Scientist: The target is a serine/threonine-protein kinase sequence from Pentapetalae, possibly a single domain: MQETLNSKKKGDAAFRHKDFQTAIDSYTMFIDVGTMVSPTVYARRSLCYLMSNMADEALNDAMQAQVISPVWYIAFYLQAVALLAMGKENDAQMALKEGSSLETKKSTN

The starting minibinder, our first baseline, is: MSEEELAELRLEALESSPDGAEFALRLLKEFWAAYDRRRRERGGEEPSDSDLADAMLEAFDTVIEEYLRRQ

Co-folded model of the target and the binder:
């Protein structure tokens, strides 16, 4: 439990220093231990994958964040960015539309 | 501008973009600019999950505004 939190903290430090490989490794350790579940760790690892030109991996993590938090519209935006990087524009438009719909529902009406 | 109108403008900007990969790279660049700025404003403290989301939204707003200025 404590070591899992330490892995996230190490990942976050690497993330803000743009050390994406270290961040990916640390977030992967957090996820693999599995004692804590965080959609944000998947979102942060997805961003790291995008910066590393690993769009397939980024897409998978964006979708995992959605499984954990289905109304978190930022995960759909990450999905769209990953799909754009992969050249899948039509799929990216669908993901962006869903994220935008969820974002507007957050506001009253 | 309402959030609904902004969401529709985001879709229009994406649909009119000449290159989806270029659009994605622009969004990522603007995200990191917003993330770094927000972190500096808080004395280097790690942004919250909400701050991370806000940086992404700011990136979208910046890119969309750029498209509107080019009309």
């Amino acid at each position: 439990m404590q070591e899992t939190l330490n892995s996230k903290k190490k990942g976050d430090a690497a993330f803000r220093h743009k050390d994406f490989q270290t961040a990916i490794d640390s977030y992967t350790m957090f996820i693999d231990v599995g004692t804590m579940v965080s959609p944000t760790v998947y979102a942060r690892r997805s961003l790291c994958y995008l910066m590393s030109n690993m769009a397939d991996e980024a897409l998978n993590d964006a979708m995992q964040a959605q499984v954990i938090s289905p109304v978190w519209y930022i995960a759909f935006y990450l999905q769209a960015v990953a799909l754009l990087a992969m050249g899948k524009e039509n799929d990216a438009q669908m993901a962006l539309k869903e994220g935008s719909s969820l974002e507007t529902k957050k506001s009253t009406n | 501008m309402s959030e609904e109108e902004l969401a529709e403008l985001r879709l229009e900007a994406l649909e009119s973009s000449p290159d989806g990969a270029e659009f994605a790279l622009r969004l990522l660049k603007e995200f990191w600019a917003a993330y770094d700025r927000r972190r500096r404003e808080r004395g280097g403290e790690e942004p919250s999950d909400s701050d991370l989301a806000d940086a992404m939204l700011e990136a979208f707003d910046t890119v969309i505004e750029e498209y509107l200025r080019r009309q």

Where does it sit?

Colleague: Its three helices lie across a mostly helical surface. Binder helix 1 meets target L96, K97 and E103. Helix 2 runs from target L84 past M51 to F15 and K18. A loop passes target R16, and helix 3 covers target I74, Y77 and L78. All the structures and effects here are model predictions, untested by experiment.

Scientist: Would L28I, L52R and F60N together be a gain or a loss for binding?

Colleague: A large predicted loss, with no reliable pose. Binder L28 rests on target L50, M51 and V81, L52 on target F15, and F60 on target Y77 and L96. Putting charged or polar groups against such greasy surfaces is probably costly.

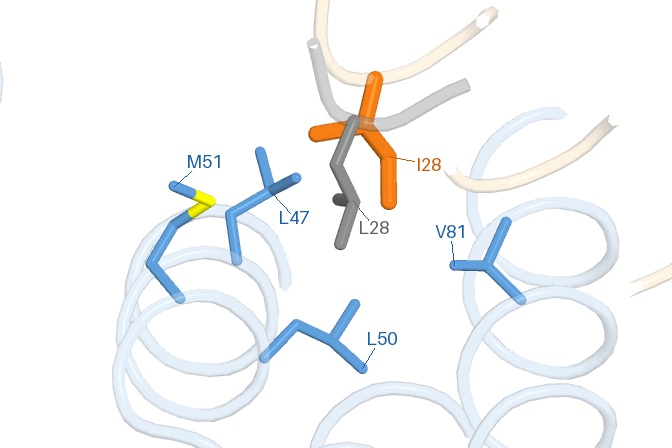
L28I overlaid on the earlier pose near target L50, M51 and V81, with the old side chain gray, the new one orange and target residues blue. These views use one predicted model apiece and draw its polar contacts as dashes; the discussion ignores those that don't recur across predictions.

Scientist: How do E3V, G20P and R39D affect the favourability of binding?

Colleague: The predicted favourability rises sharply, and this variant becomes the baseline. Binder V3 packs on target E103 and T104, removing a like-charge pairing with E103. P20 settles against target L84 and E89, where glycine only grazed L84. D39 forms a salt bridge with target R16, although binder E46 loses its bridges to target R16 and R44. Any of the three mutations could contribute.

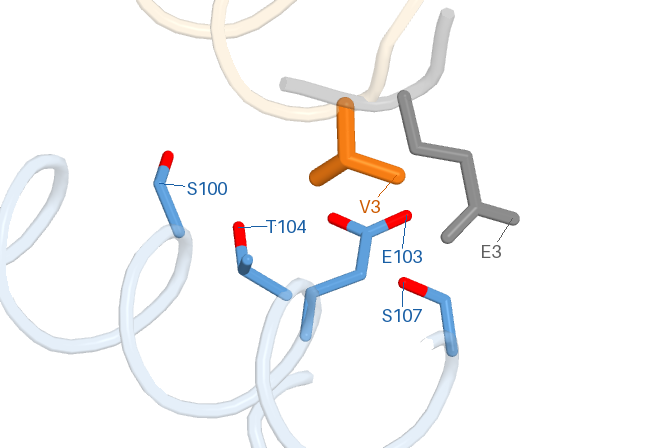
E3V beside target E103, T104 and S107.

Scientist: Say I introduce V3T, W32A and G44D. What happens?

Colleague: Predicted binding decreases greatly, and the pose becomes uncertain. Binder V3 covers target E103 and T104, and G44's backbone hydrogen-bonds to target R16. My main suspect is W32A, since alanine cannot span target F15, K18, F20 and M51 as tryptophan does.

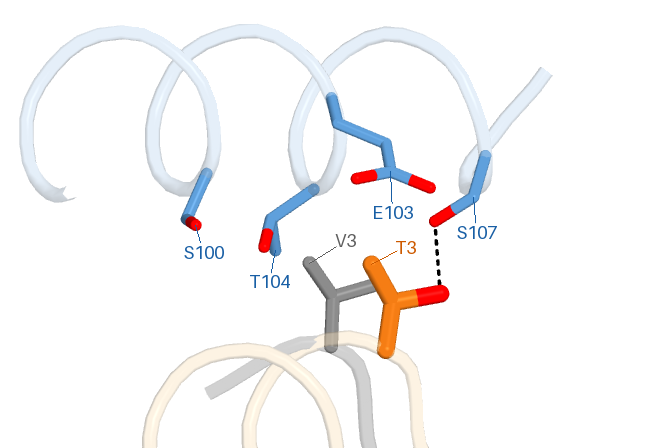
V3T near target E103 and T104.

Scientist: Up, down or flat after A24G and L52K?

Colleague: Far down in the model, with no dependable placement. Glycine removes the methyl that binder A24 sets against target L84 and A85, and may loosen the helix. Lysine brings positive charge where binder L52 touches target F15, L47 and the already positive R44.

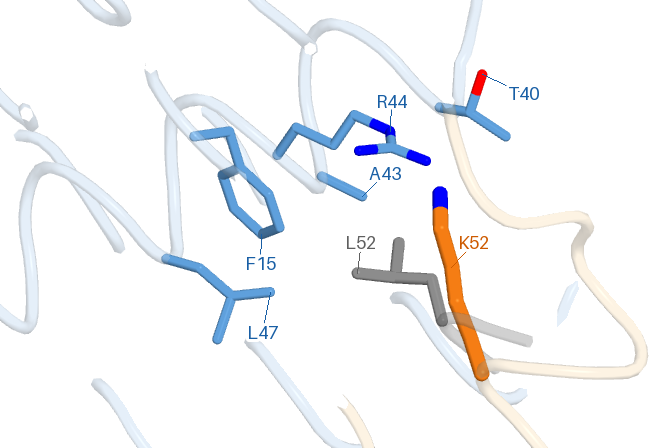
L52K overlaid on the earlier pose near target F15, R44 and L47.

Scientist: Consider L11H, L14Q and A24F. Do they raise, lower or preserve binding?

Colleague: They lower predicted binding greatly, leaving no trustworthy pose. Two binder leucines turn polar: L11 against target Q93, L96 and K97, and L14 against target L84, E89 and Q93. Phenylalanine may also be too bulky for binder A24's spot by target L84 and A85.

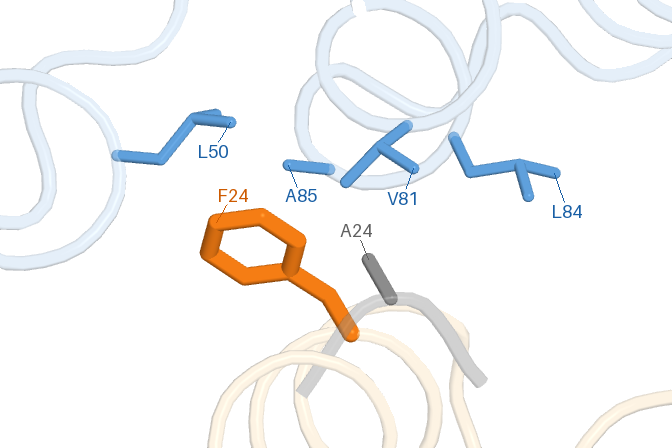
A24F near target V81, L84 and A85.

Scientist: Suppose E4L, W32Y and L57M were introduced. What would happen?

Colleague: Binding is expected to weaken greatly. Binder Y32 hydrogen-bonds to the target backbone at F15 and R16, but no longer packs on F15, and neither does binder F31. M57 keeps target Y77 while losing Y73 and I74. Position 4 only brushes target T104 either way. The new hydrogen bonds apparently cannot repay the lost packing.

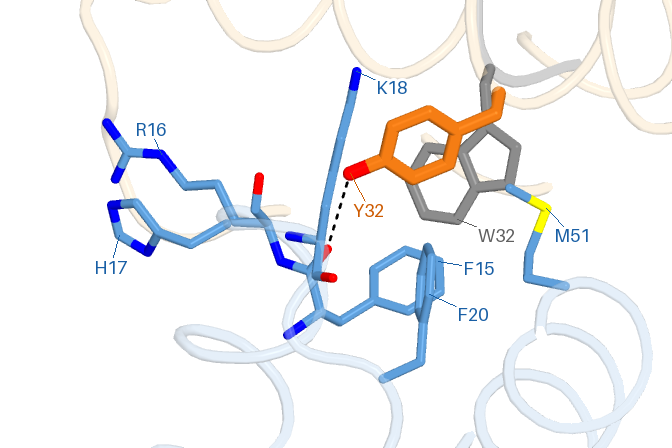
W32Y among target F15, R16, K18, F20 and M51.

Scientist: Are E4K, E15D and L57Q a gain or a loss?

Colleague: A predicted loss. Binder Q57 hydrogen-bonds to target E103 but gives up leucine's packing on target Y73, I74 and Y77. D15 hydrogen-bonds to target Q93 while sitting near the like-charged E89, and K4 makes no lasting contact. Again, polar contacts seem poor compensation for nonpolar ones.

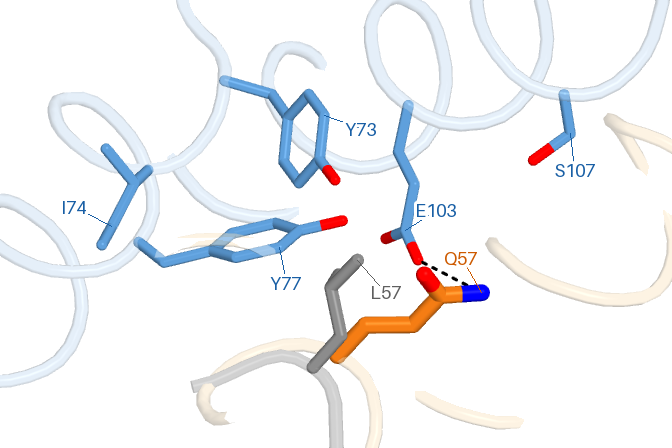
L57Q near target Y73, I74, Y77 and E103.

Scientist: How does favourability respond to E15K, G44Q and L52F?

Colleague: It is essentially unaffected in the prediction, so the baseline stays. Binder F52 keeps target F15, R44 and L47 and adds A43 and L78, suggesting room for a larger hydrophobe. K15 leans on target Q93, while Q44 loses glycine's backbone hydrogen bond to target R16. These effects may cancel.

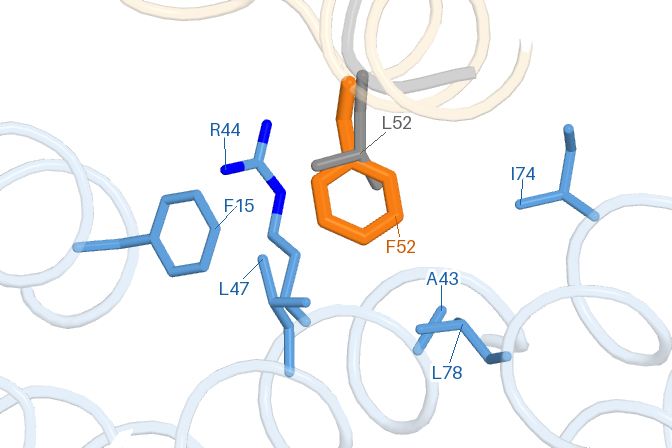
L52F among target F15, A43, R44, L47 and L78.

Scientist: What if I introduce L28P and L52V?

Colleague: Modelled binding decreases sharply. Binder P28 keeps only target M51, losing L50 and V81, and proline probably strains helix 2. The shorter V52 no longer reaches target L47. Binder A21's backbone hydrogen bond to target L84 also disappears.

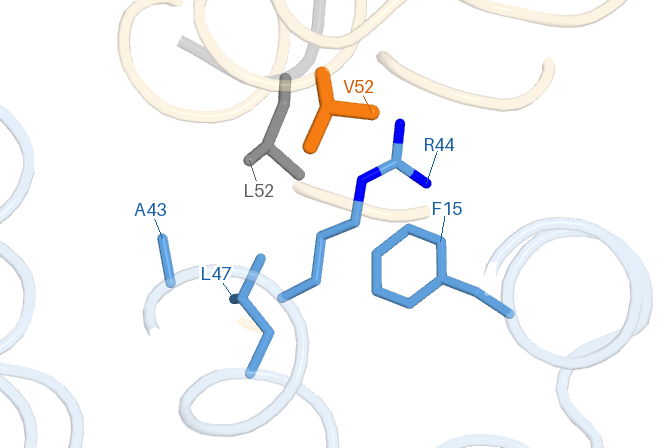
L52V beside target F15, R44 and L47.

Scientist: Up, down or flat with F23Y, D49G and L57P?

Colleague: Steeply down, by prediction, and the placement is unreliable. Binder F23 lies against target L84, and D49 holds target T40 and R44 through a hydrogen bond and a salt bridge. Glycine can make neither with a side chain, and proline replacing L57 likely disrupts helix 3.

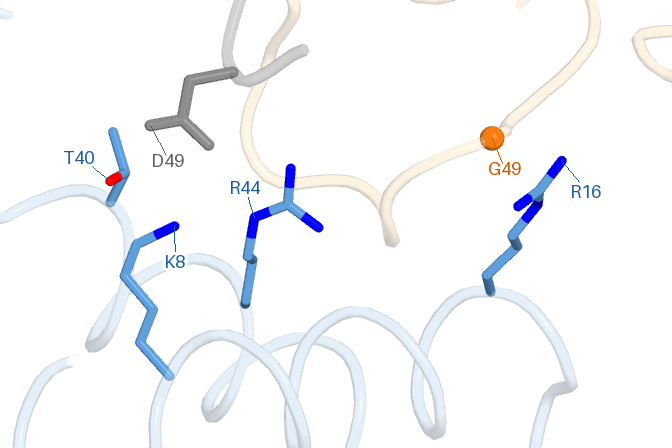
D49G overlaid on the earlier pose near target K8, T40 and R44.

Scientist: Take M56I and V63L. Do they raise, lower or preserve binding?

Colleague: They raise predicted binding, and both join the baseline. Binder I56 touches target I74 and L78 just as methionine did, and position 63 stays clear of the target. Binder F60 gains target V81. Better internal packing is possible, but the contacts explain little.

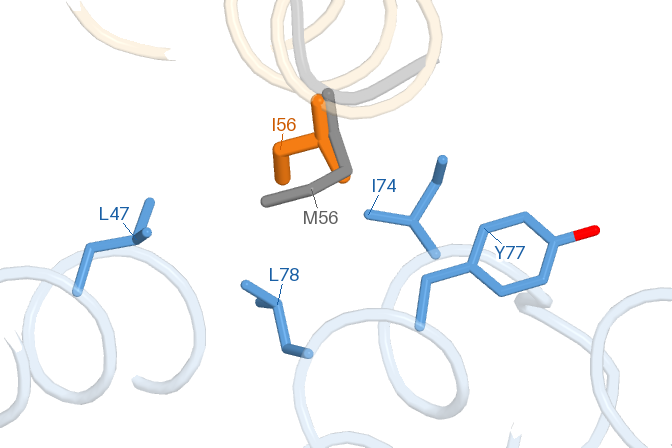
M56I near target I74 and L78.

Scientist: Suppose we made A21E and D39A?

Colleague: Little change is expected, and neither is kept. Binder E21 retains the backbone hydrogen bond to target L84 and adds contact with A85 and G87. A39 still touches target R16 without the salt bridge, so that bridge looks dispensable, unless E21 compensates.

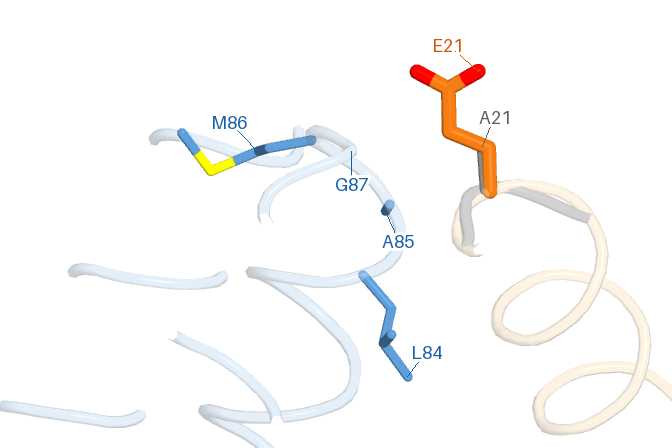
A21E beside target L84, A85 and G87.

Scientist: Would E4D and L11Y be a gain or a loss?

Colleague: A loss, the model predicts. Binder D4 hydrogen-bonds to target T104, where glutamate simply packed. Y11 keeps target Q93 and K97 but loses L96, so the ring may fit this surface less well than leucine.

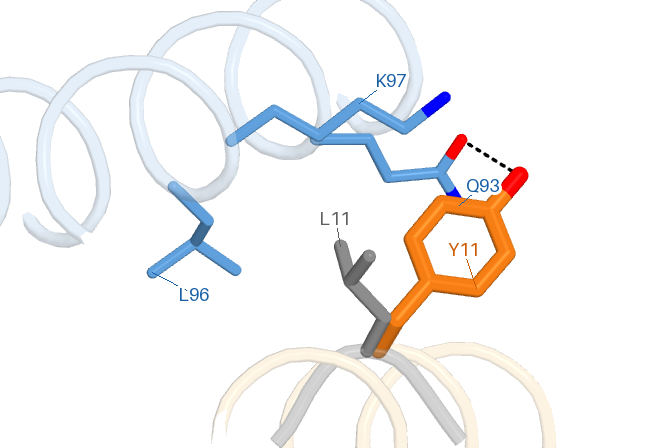
L11Y near target Q93, L96 and K97.

Scientist: How is favourability affected by D36N and D49Y?

Colleague: The computed favourability drops steeply, and no convincing pose emerges. Binder D36 pairs with target K18, while D49 pairs with target K8 and R44 and hydrogen-bonds to T40. Both mutations remove a negative charge facing basic residues, which plausibly explains the drop.

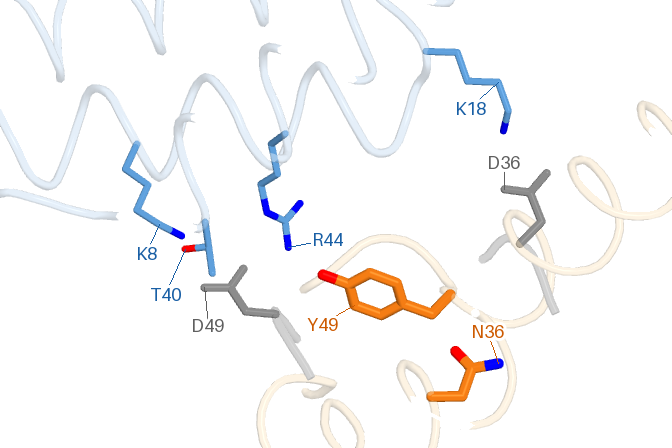
D49Y and D36N overlaid on the earlier pose near target K8, K18, T40 and R44.

Scientist: Say I introduce A7G, E22A and T62V. What happens?

Colleague: Predicted binding increases, making this the baseline. Binder position 7 only skims target S100 before and after, and positions 22 and 62 have no persistent target contact. Binder R10 gains packing on target Y77, while E4 loses target T104 and F60 loses target V81. These contacts don't account for the gain.

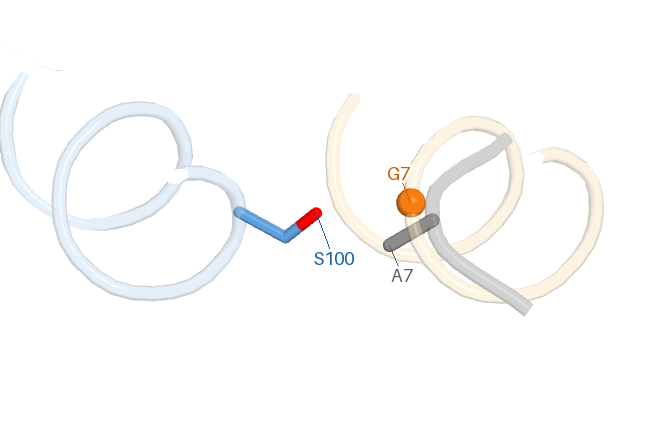
A7G beside target S100.

Scientist: Up, down or flat after L11T, W32V and E46Y?

Colleague: Far down in the prediction. Binder V32 keeps only target M51, abandoning F15, K18 and F20. T11 makes only glancing contact where leucine packed on target Q93 and K97. Y46 removes a like-charge pairing with target D12, but that apparently cannot offset shrinking two interface side chains.

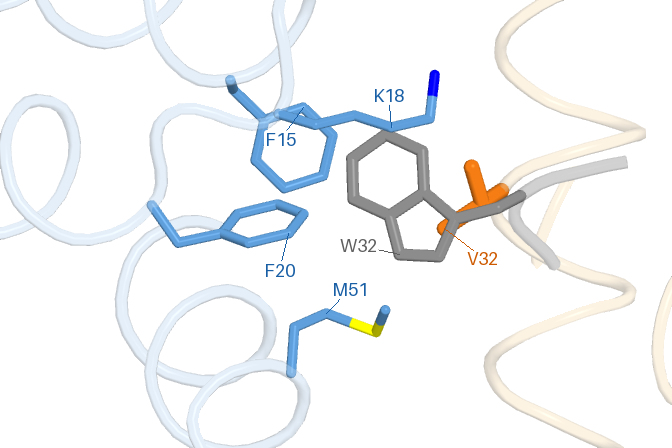
W32V near target F15, K18, F20 and M51.

Scientist: Consider A21S and F23W. Is binding raised, lowered or preserved?

Colleague: Lowered, according to the model. Binder S21 keeps the backbone hydrogen bond to target L84, but W23 hardly reaches L84, which phenylalanine packed against. Binder L14 also loses target E89. The larger ring may sit poorly here.

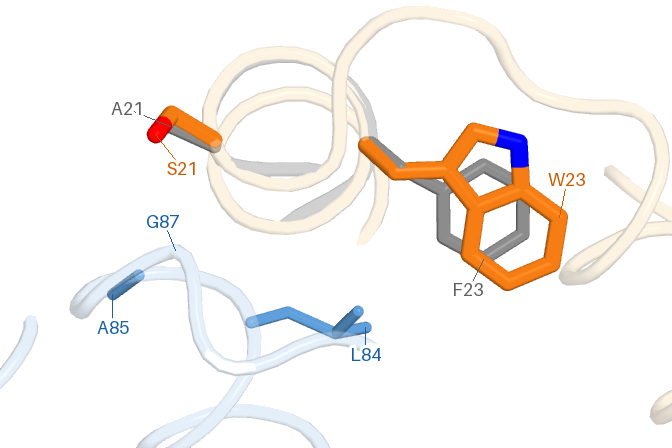
A21S and F23W beside target L84, A85 and G87.

Scientist: Suppose E45R, E46R and D49Y were introduced?

Colleague: Binding is expected to weaken greatly, and the binder adopts a different pose. Binder Y49 leaves target K8, T40 and R44 for L50, M51, V81 and A85. R46 moves from target R16 to pair with E89, and R45 loses its light touch on target R16. Making this acidic stretch positive probably drives it from the target's basic patch.

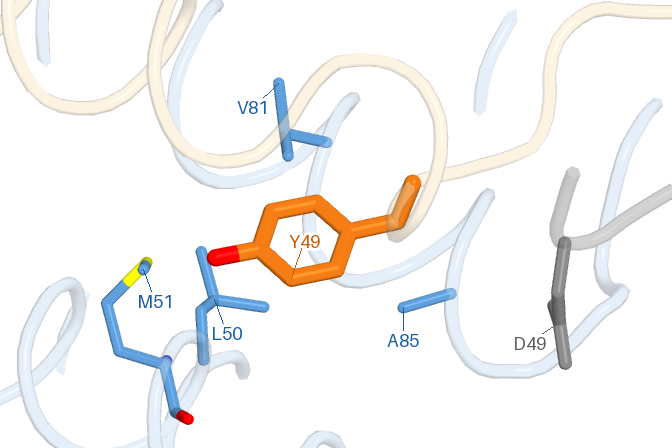
D49Y near target L50, M51, V81 and A85, with the earlier binder overlaid on the variant's pose.

Scientist: Are L11K, D36N and F60L a gain or a loss?

Colleague: A large predicted loss, without a credible pose. K11 puts positive charge where binder leucine touched target K97, N36 cannot form the salt bridge to target K18, and L60 offers less surface to target Y77 and L96. Their separate costs are unknown.

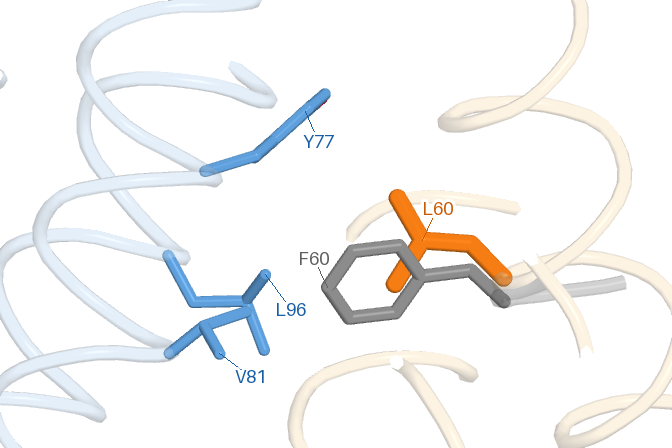
F60L near target Y77, V81 and L96.

Scientist: Which design comes out best overall?

Colleague: The one carrying E3V, A7G, G20P, E22A, R39D, M56I, T62V and V63L. Its interface is confidently modelled, and its predicted binding is far better than the starting design's. Its sequence is: MSVEELGELRLEALESSPDPAAFALRLLKEFWAAYDRRDRERGGEEPSDSDLADAILEAFDVLIEEYLRRQ

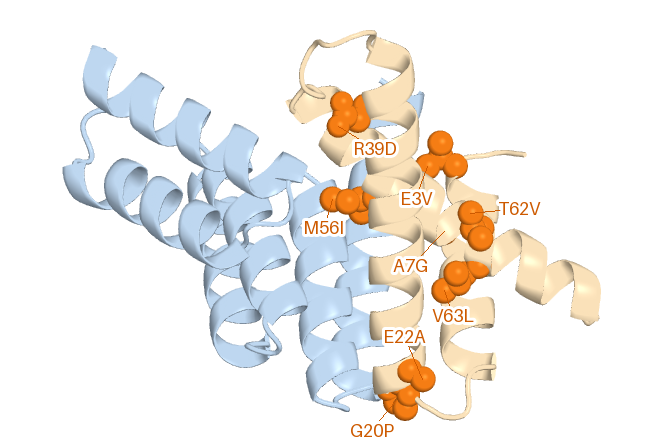
The final complex, with the target pale blue, the binder pale orange and side chains that differ from the start as orange spheres.

Scientist: So what does this target want from a binder?

Colleague: The predictions favor a broad hydrophobic face, though mutations always came in groups, so individual preferences are inferred. Binder F31 and W32 cover the patch around target F15. L28 covers target L50, M51 and V81, and position 52 takes leucine or possibly phenylalanine against target F15 and L47. I56, L57 and F60 cover the patch around target Y77 and L78. Binder L14, P20, F23 and a small A24 surround target L84, while L11 lies along target Q93 and K97.

At the edges, the predictions favor complementary charge: binder D49 for target K8 and R44, D36 for target K18, and R10 for target E103. They also favor valine over an acid at binder position 3, near target E103, whereas D39's salt bridge seems optional. They argue against shrinking W32, making the hydrophobic anchors polar, placing proline in the middle of a helix, or removing the acids at binder positions 36 and 49.